# Designing a nanobody against flagellar protein FliT

Target, flagellar protein FliT: MNHAPHLYFAWQQLVEKSQLMLRLATEEQWDELIASEMAYVNAVQEIAHLTEEVDPSTTMQEQLRPMLRLILDNESKVKQLLQIRMDELAKLVGQSSVQKSVLSAYGDQGGFVLAPQDNLF

Starting nanobody, numbered sequentially rather than by an antibody scheme: QVQLVESGGGVVQPGRSLRLSCAASGFTISDYSTGWYRQAPGKQRELVAYIFSFSGFTRYADSVKGRFTISRDNSKNTMYLQMNSLKPEDTAVYYCARLDLKENIRYYWGQGTQVTVSS

Computed backbone of the complex, before any changes:
């Protein structure tokens, strides 16, 4: 109960970050998309911290549900766009070393294991 | 019924490796953002590693970067944490978790598995 305004704002931040990621993916600004994921991670972590010991009330959950649906829609669209881009790069991998570097950065769902990167191009 | 069951913990010497498993039931693990948290005695639970559901990218706490690797085996509906070069400060109870982004707005936690790194 004491965390309700903080929790609502944390979810708002997650919505905004998911919208940003969708815009960046739609506009094919892949470098900026990669850079934005840290902010998205931090937003998820904030929600995790706020709900660590106390679940939100049923009323709060209903208030957050529209935000959840929007985040899910945005995540699905970003994932689809990213997969299409990765498939395109995979077809071109033998044609450019730069394109191979991008594919190495994104080609594993584990992300940074094959090419652990603090820089994102 | 959403359940997460951790396994693979134990007592090991510094410098050794462990692999933790998180078996998921009641949901498809690849559809959700999931991760590993840990809680040392007297400390708050902290994020160790996680995977974004929509991008598949991973994120690591600075203290484990380069030593720990999170992964999934979708055919087994299981998430893993490979922990290499273990240090005494890695001693904690390790939990896997899922953020509920479909039916409810909450975390689901496993029961935890103890990792103890000592000589």
């Amino acid at each position: 109960m004491n965390h309700a305004p903080h929790l609502y704002f944390a979810w708002q931040q997650l919505v905004e970050k998911s919208q940003l990621m969708l815009r960046l993916a739609t506009e094919e600004q892949w470098d900026e998309l990669i850079a934005s994921e840290m902010a998205y991670v931090n937003a998820v972590q904030e929600i995790a911290h706020l709900t660590e010991e106390v679940d939100p009330s049923t009323t709060m959950q209903e208030q957050l549900r529209p935000m959840l649906r929007l985040i899910l829609d945005n995540e699905s669209k970003v994932k689809q766009l990213l997969q299409i881009r990765m498939d395109e790069l995979a077809k071109l991998v033998g044609q450019s070393s730069v394109q191979k570097s991008v594919l190495s950065a994104y080609g594993d769902q584990g992300g940074f294991v094959l090419a652990p990167q603090d820089n994102l191009f | 019924q959403v359940q997460l069951v951790e396994s693979g913990g134990g007592v090991v010497q510094p410098g050794r490796s462990l692999r933790l498993s998180c078996a998921a039931s009641g949901f498809t693990i690849s559809d959700y953002s999931t991760g590993w948290y840990r809680q040392a005695p007297g400390k708050q639970r902290e994020l160790v590693a996680y995977i974004f559901s929509f991008s598949g990218f991973t994120r690591y706490a600075d203290s484990v970067k380069g030593r720990f690797t999170i992964s999934r085996d979708n055919s087994k509906n299981t998430m893993y944490l490979q922990m290499n070069s273990l240090k005494p400060e890695d001693t904690a109870v390790y939990y896997c978790a899922r953020l509920d982004l479909k039916e409810n707005i909450r975390y689901y936690w496993g029961q935890g598995t103890q990792v103890t790194v000592s000589s």

All structures here are computed, and the effects on binding are estimates that no experiment has tested.

## Step 1: Y107S

The starting binder cannot be placed reliably on FliT, so its CDR3 residue Tyr107 has no assignable partners. What does a small serine do here?

Prediction: The ranking is essentially unchanged, and the starting design remains the current lead. Ser107 rests against target Ala48, without evident benefit.

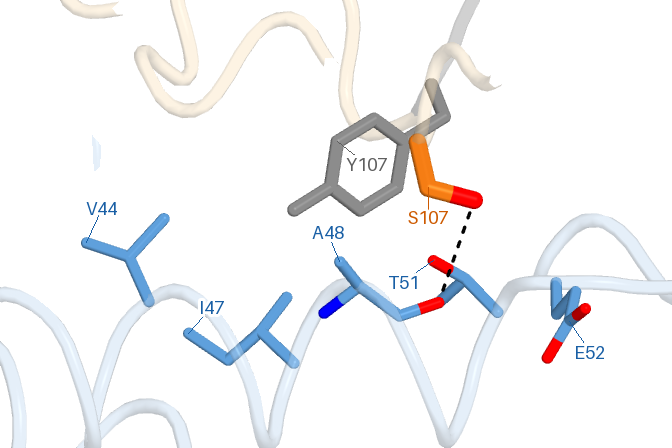
Y107S near target Val44, Ala48 and Thr51, with the old side chain gray, the new one orange and target residues blue. Dashes in these pictures mark polar contacts in a single prediction; the discussion ignores those that don't recur across predictions.

## Step 2: F54Y and L101D

Binder Phe54 in CDR2 and Leu101 in CDR3 also lack defined contacts. What follows from adding a hydroxyl to the first and making the second acidic?

Prediction: The pair is expected to make little difference and is dropped. The binder's placement stays uncertain, leaving no contacts to interpret.

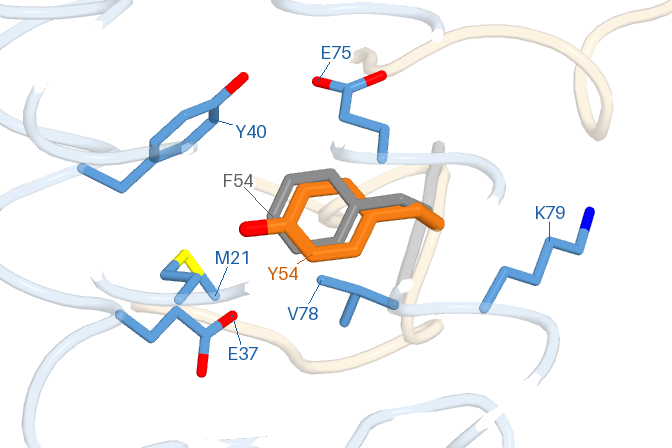
F54Y with target Met21, Glu37, Glu75 and Val78.

## Step 3: Y50W, F57L and K102F

Binder Tyr50 and Phe57 in CDR2 and Lys102 in CDR3 have no established partners. How do a larger ring, an aliphatic chain and an uncharged ring fare in their respective places?

Prediction: This is a poorer predicted binder than the current lead. Without a dependable complex, contacts cannot explain why.

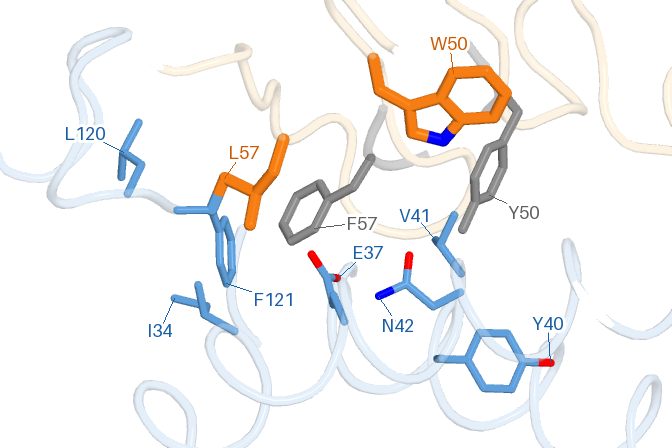
F57L and Y50W with target Ile34, Glu37, Val41 and Asn42.

## Step 4: Y107M

Binder Tyr107 is still without defined contacts. Does flexible, nonpolar methionine change the picture?

Prediction: The variant ranks about level with the current lead and is not kept. Like serine, Met107 meets target Ala48, suggesting that this contact alone offers little.

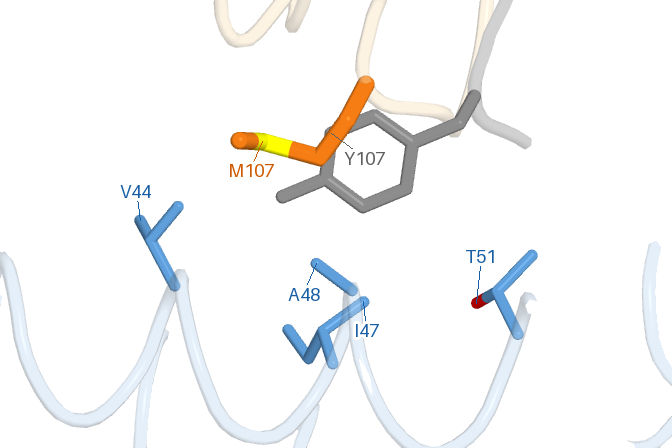
Y107M with target Val44, Ile47, Ala48 and Thr51.

## Step 5: Y50H, T58H and Y107D

Histidines replace the binder's Tyr50 and Thr58 in CDR2, and aspartate replaces its Tyr107. None has known partners beforehand. How does the combination compare?

Prediction: These substitutions are expected to hurt, so the starting design stays. No trustworthy binding arrangement emerges to suggest a cause.

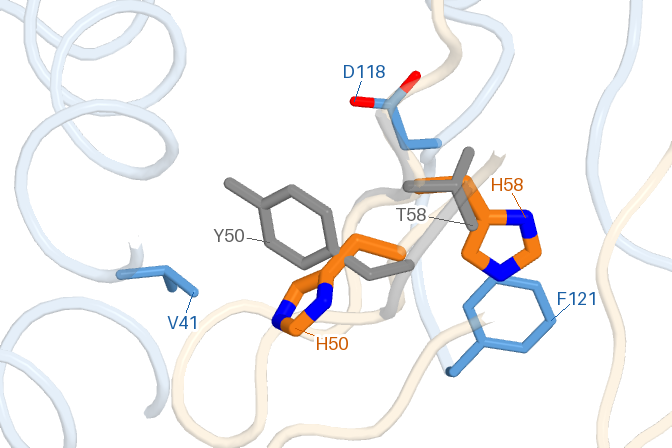
T58H and Y50H with target Val41, Asp118 and Phe121, the old binder superimposed on the new pose.

## Step 6: S53G

Binder Ser53 in CDR2 has no assignable contact. What happens when glycine removes its side chain and frees the backbone?

Prediction: No real change is expected, and serine is retained. The binder still finds no clear position on FliT.

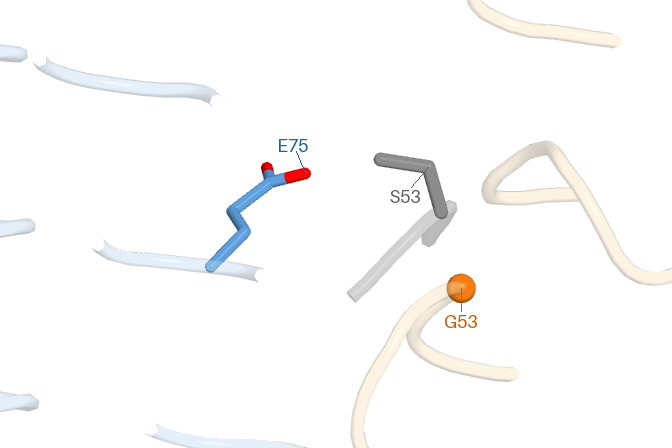
S53G with target Glu75.

## Step 7: F54V and N104M

Neither Phe54 nor the binder's CDR3 residue Asn104 has defined partners. What comes of a smaller, branched side chain at 54 and a longer, nonpolar one at 104?

Prediction: The design ranks far better and becomes the current lead. Val54 nestles against Glu75, Val78 and Lys79 on a helical surface of the target, while Met104 lies against target Gln61 and Leu64. Nonpolar contact from both loops may settle the binder, though this step cannot divide the credit.

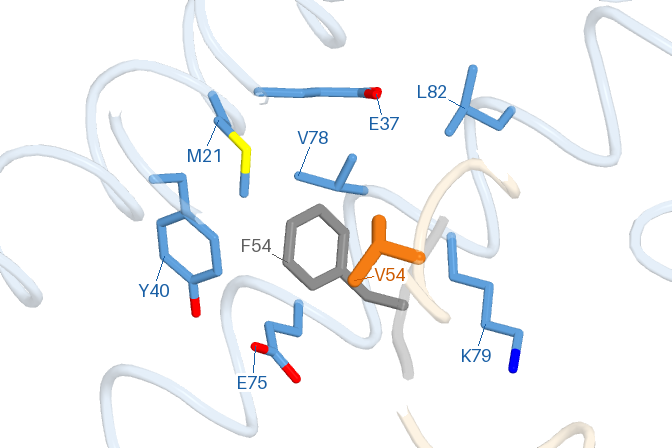
F54V with target Glu75, Val78, Lys79 and Leu82.

## Step 8: V54K, S55D and L101I

Binder Val54 contacts target Glu75, Val78 and Lys79, its neighbor Ser55 hydrogen-bonds to target Glu37, and Leu101 meets target Val44 and Leu72. What if CDR2 gains two charges and the leucine becomes isoleucine?

Prediction: The variant ranks worse and is set aside. The binder moves, leaving Lys54 grazing target Asp118, Asp55 without a stable partner, and Ile101 only brushing target Leu68, Leu72 and Ala115. Binder Tyr50 leaves target Val41, and Phe52 trades target Met21 and Glu37 for Phe112. Repulsion between Asp55 and target Glu37 is one possible cause.

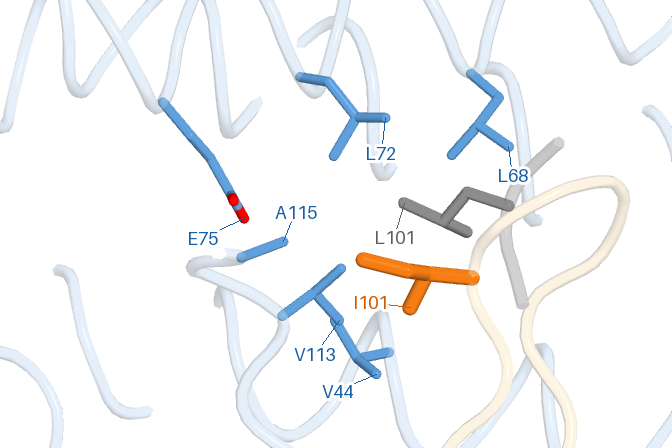
L101I with target Val44, Leu68, Leu72 and Ala115.

## Step 9: T58P and M104N

Binder Thr58 makes no lasting contact, while Met104 touches target Gln61 and Leu64. What results from proline at 58 and a return to asparagine at 104?

Prediction: The ranking hardly moves, so the current lead stands. The binder repositions, and neither new residue engages FliT consistently. This hints that Met104 is not essential once Val54 is present, although the proline clouds the comparison.

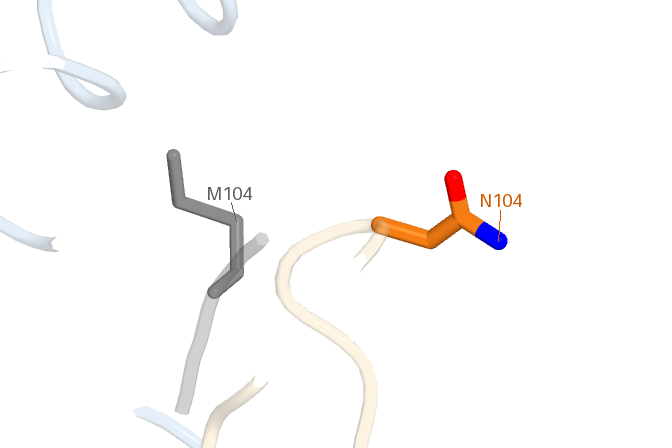
M104N, with the old binder superimposed on the new pose and no target residue near enough to draw.

## Step 10: F57I

The binder's Phe57 only skims target Glu37 and Phe121. How does branched isoleucine compare with the ring?

Prediction: The substitution is expected to help and is carried forward. Ile57 fits against target Met38, plausibly a snugger nonpolar match. Elsewhere, binder Met104 gains target Arg65 and Leu68 while Tyr107 loses target Glu52, so part of the benefit may be indirect.

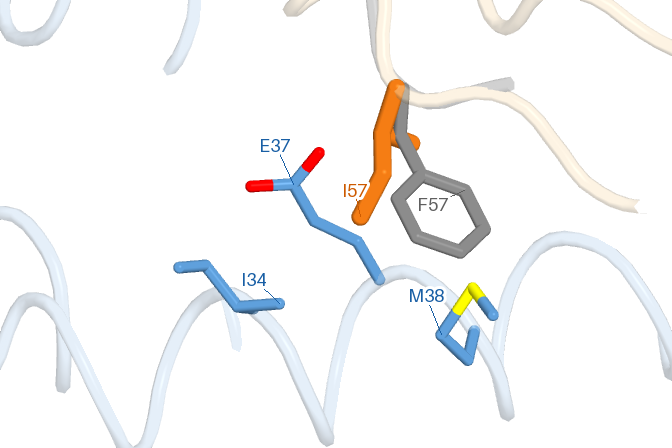
F57I with target Ile34, Glu37 and Met38.

## Step 11: L101P, M104F and Y107W

In the binder's CDR3, Leu101 touches target Leu72 and Glu75, Met104 sits among target Trp11, Gln61, Leu64, Arg65 and Leu68, and Tyr107 meets target Ala48. What do a proline and two bulkier side chains do?

Prediction: A far poorer predicted binder results, and it is discarded. It can no longer be placed reliably. Proline may distort the loop or the rings may crowd the site, but these effects cannot be separated.

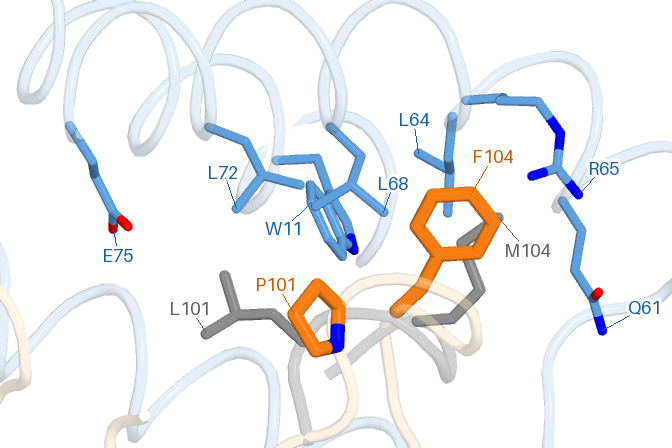
M104F and L101P with target Trp11, Leu64, Leu68 and Leu72.

## Step 12: F52T and R106F

Binder Phe52 in CDR2 lies against target Met21, Glu37, Tyr40 and Val41, and Arg106 in CDR3 forms a salt bridge with target Asp55. What follows from removing a ring at 52 and adding one at 106?

Prediction: The pair ranks far worse and is not adopted. In a shifted complex, Thr52 hydrogen-bonds to target Glu37 and touches Met38, while Phe106 meets target Trp11, Ile47, Ala48 and Thr51. The CDR2 backbone also bonds to target Glu37, but binder Val54, Leu101 and Met104 lose target Lys79, Leu72 and Gln61, respectively. The new contacts apparently cannot make up for the original packing and charge pair.

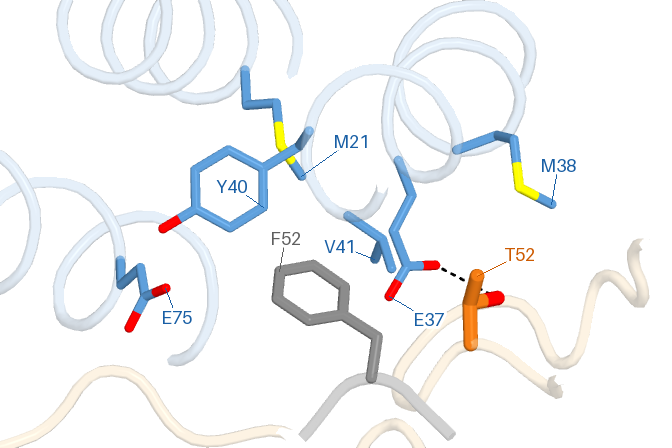
F52T with target Met21, Glu37, Met38, Tyr40 and Val41.

## Step 13: T58P

Binder Thr58 now lightly brushes target Met38. What does proline do on its own?

Prediction: It is expected to hurt, and threonine stays. Pro58 merely grazes target Asp108 as the binder shifts, and Met104 loses target Leu64, Arg65 and Leu68. Proline restricts the backbone and lacks an amide hydrogen, which may explain why the binder moves both here and in step 9, where the ranking holds in a different background.

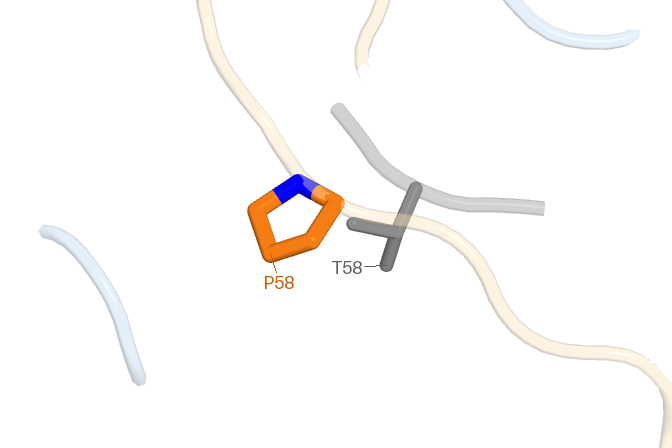
T58P, with no target residue close enough to show.

## Step 14: Y50L and R106F

Binder Tyr50 rests on target Val41, and Arg106 pairs with Asp55 in a target loop. How do purely nonpolar replacements fare?

Prediction: Together they are expected to hurt greatly, leaving the current lead in place. No reliable complex remains to inspect. Removal of the salt bridge, shared with step 12, is a plausible cause, as is loss of the tyrosine ring.

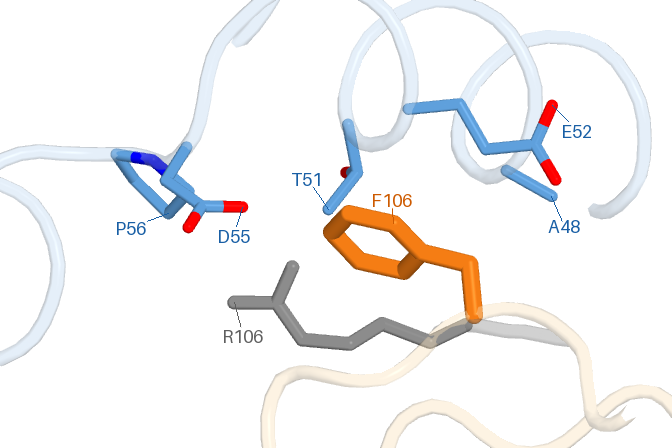
R106F with target Thr51, Glu52, Asp55 and Pro56, the variant superimposed on the earlier design's pose.

## Step 15: M104I and R106L

Binder Met104 contacts target Trp11, Gln61, Leu64, Arg65 and Leu68, while Arg106 holds target Asp55. What if both become branched hydrocarbons?

Prediction: This variant ranks far worse and is dropped. Ile104 keeps methionine's partners, but Leu106 finds no steady one. As the binder shifts, its Leu101 exchanges target Leu72 for Val44, and its Ile105 exchanges target Trp11 and Ile47 for Pro56. The missing salt bridge is again a likely contributor, though it is not tested alone.

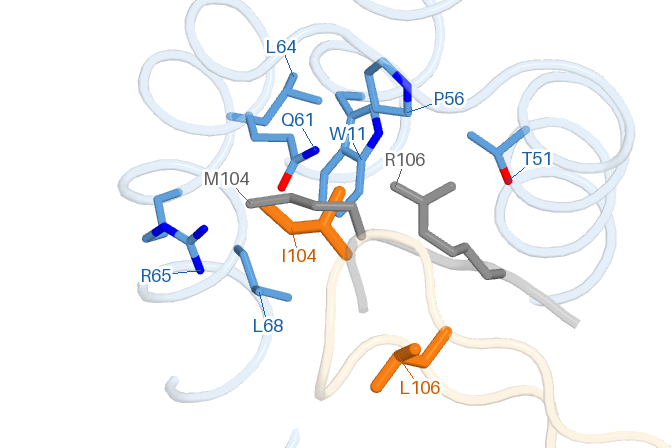
M104I and R106L with target Trp11, Thr51, Pro56 and Leu64.

## Step 16: S53V, G56S and L101M

In the binder's CDR2, Ser53 grazes target Lys79 and Gly56 has no regular partner. Its Leu101 contacts target Leu72 and Glu75. What do valine, serine and methionine bring?

Prediction: The result is a better predicted binder, which becomes the current lead. Val53 lightly touches target Glu75 and Lys79, Ser56 remains unengaged, and Met101 keeps target Leu72. The backbone of binder Met104 gains a hydrogen bond to target Thr51. The substituted residues' own contacts explain little, so a subtle loop adjustment may be responsible.

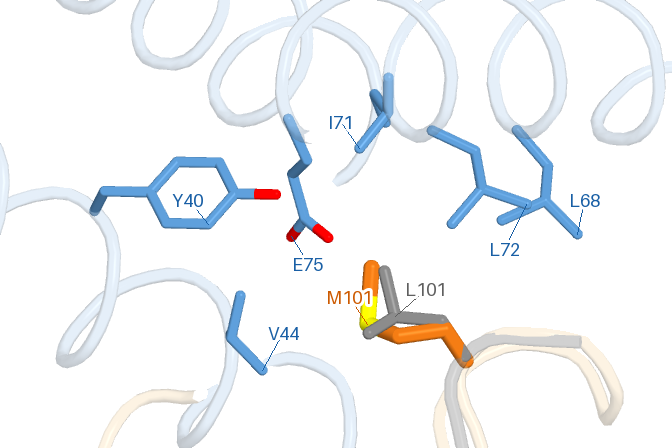
L101M with target Val44, Leu68, Leu72 and Glu75.

## Step 17: Y50Q

Binder Tyr50 still leans on target Val41. What happens when a polar amide takes the ring's place?

Prediction: The design ranks far worse, so tyrosine is kept. Gln50 hydrogen-bonds to target Gln45 instead of covering Val41. Binder Phe52 trades target Met21 and Tyr40 for Met38, and target Glu37 passes from binder Ile57 to Val54. The tyrosine probably both covers a nonpolar spot and helps position CDR2, roles that the new hydrogen bond does not fill.

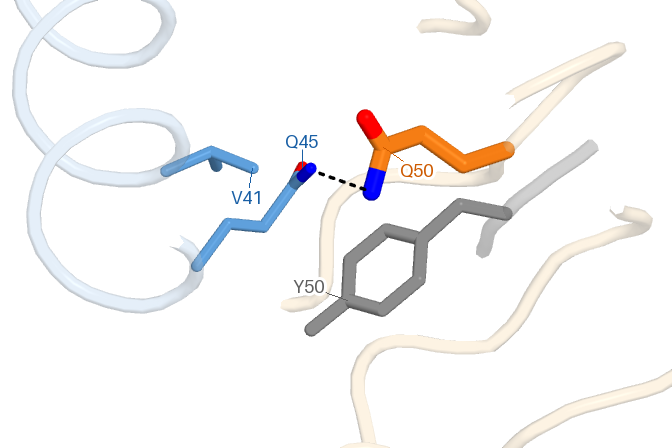
Y50Q with target Val41 and Gln45.

## The final design: S53V, F54V, G56S, F57I, L101M and N104M

The best design overall combines steps 7, 10 and 16. It ranks far better than the start, and its interface is modeled with confidence.

Final sequence: QVQLVESGGGVVQPGRSLRLSCAASGFTISDYSTGWYRQAPGKQRELVAYIFVVSSITRYADSVKGRFTISRDNSKNTMYLQMNSLKPEDTAVYYCARLDMKEMIRYYWGQGTQVTVSS

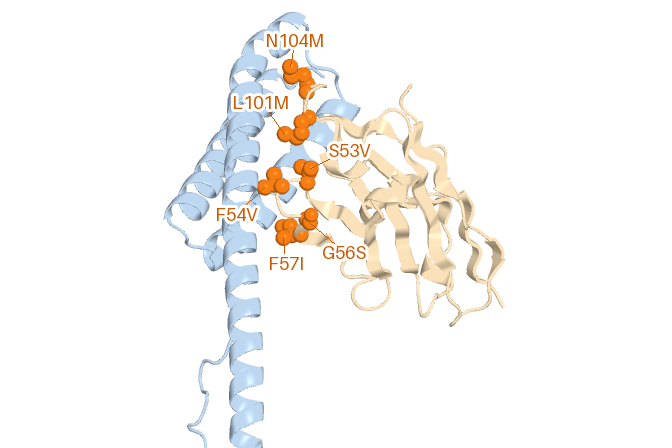
The whole final complex, with FliT pale blue, the binder pale orange and side chains that differ from the start as orange spheres.

## What FliT wants from a binder

The predictions favor nonpolar packing against FliT's helices, supported by specific polar contacts. In CDR2, that means aromatic Tyr50 on target Val41 and aromatic Phe52 among target Met21, Glu37, Tyr40 and Val41. Compact, branched side chains suit position 54, beside target Val78, and position 57, beside target Met38. Binder Ser55 and Arg59 add hydrogen bonds to target Glu37 and Asn42, respectively.

In CDR3, the favored design places Met101 on target Leu72, Met104 among target Trp11, Leu64 and Leu68, and Ile105 against target Trp11, Ile47 and Ala48. Positively charged Arg106 pairs with target Asp55, and every variant lacking it ranks far worse.

Single substitutions argue against glutamine at binder position 50 and proline at 58. Combined ones argue, less certainly, against charges at 54 and 55, losing the ring at 52, nonpolar residues at 106, and proline with bulky rings in CDR3. The models give little reason to seek a new contact at the cost of the aromatic packing or the salt bridge.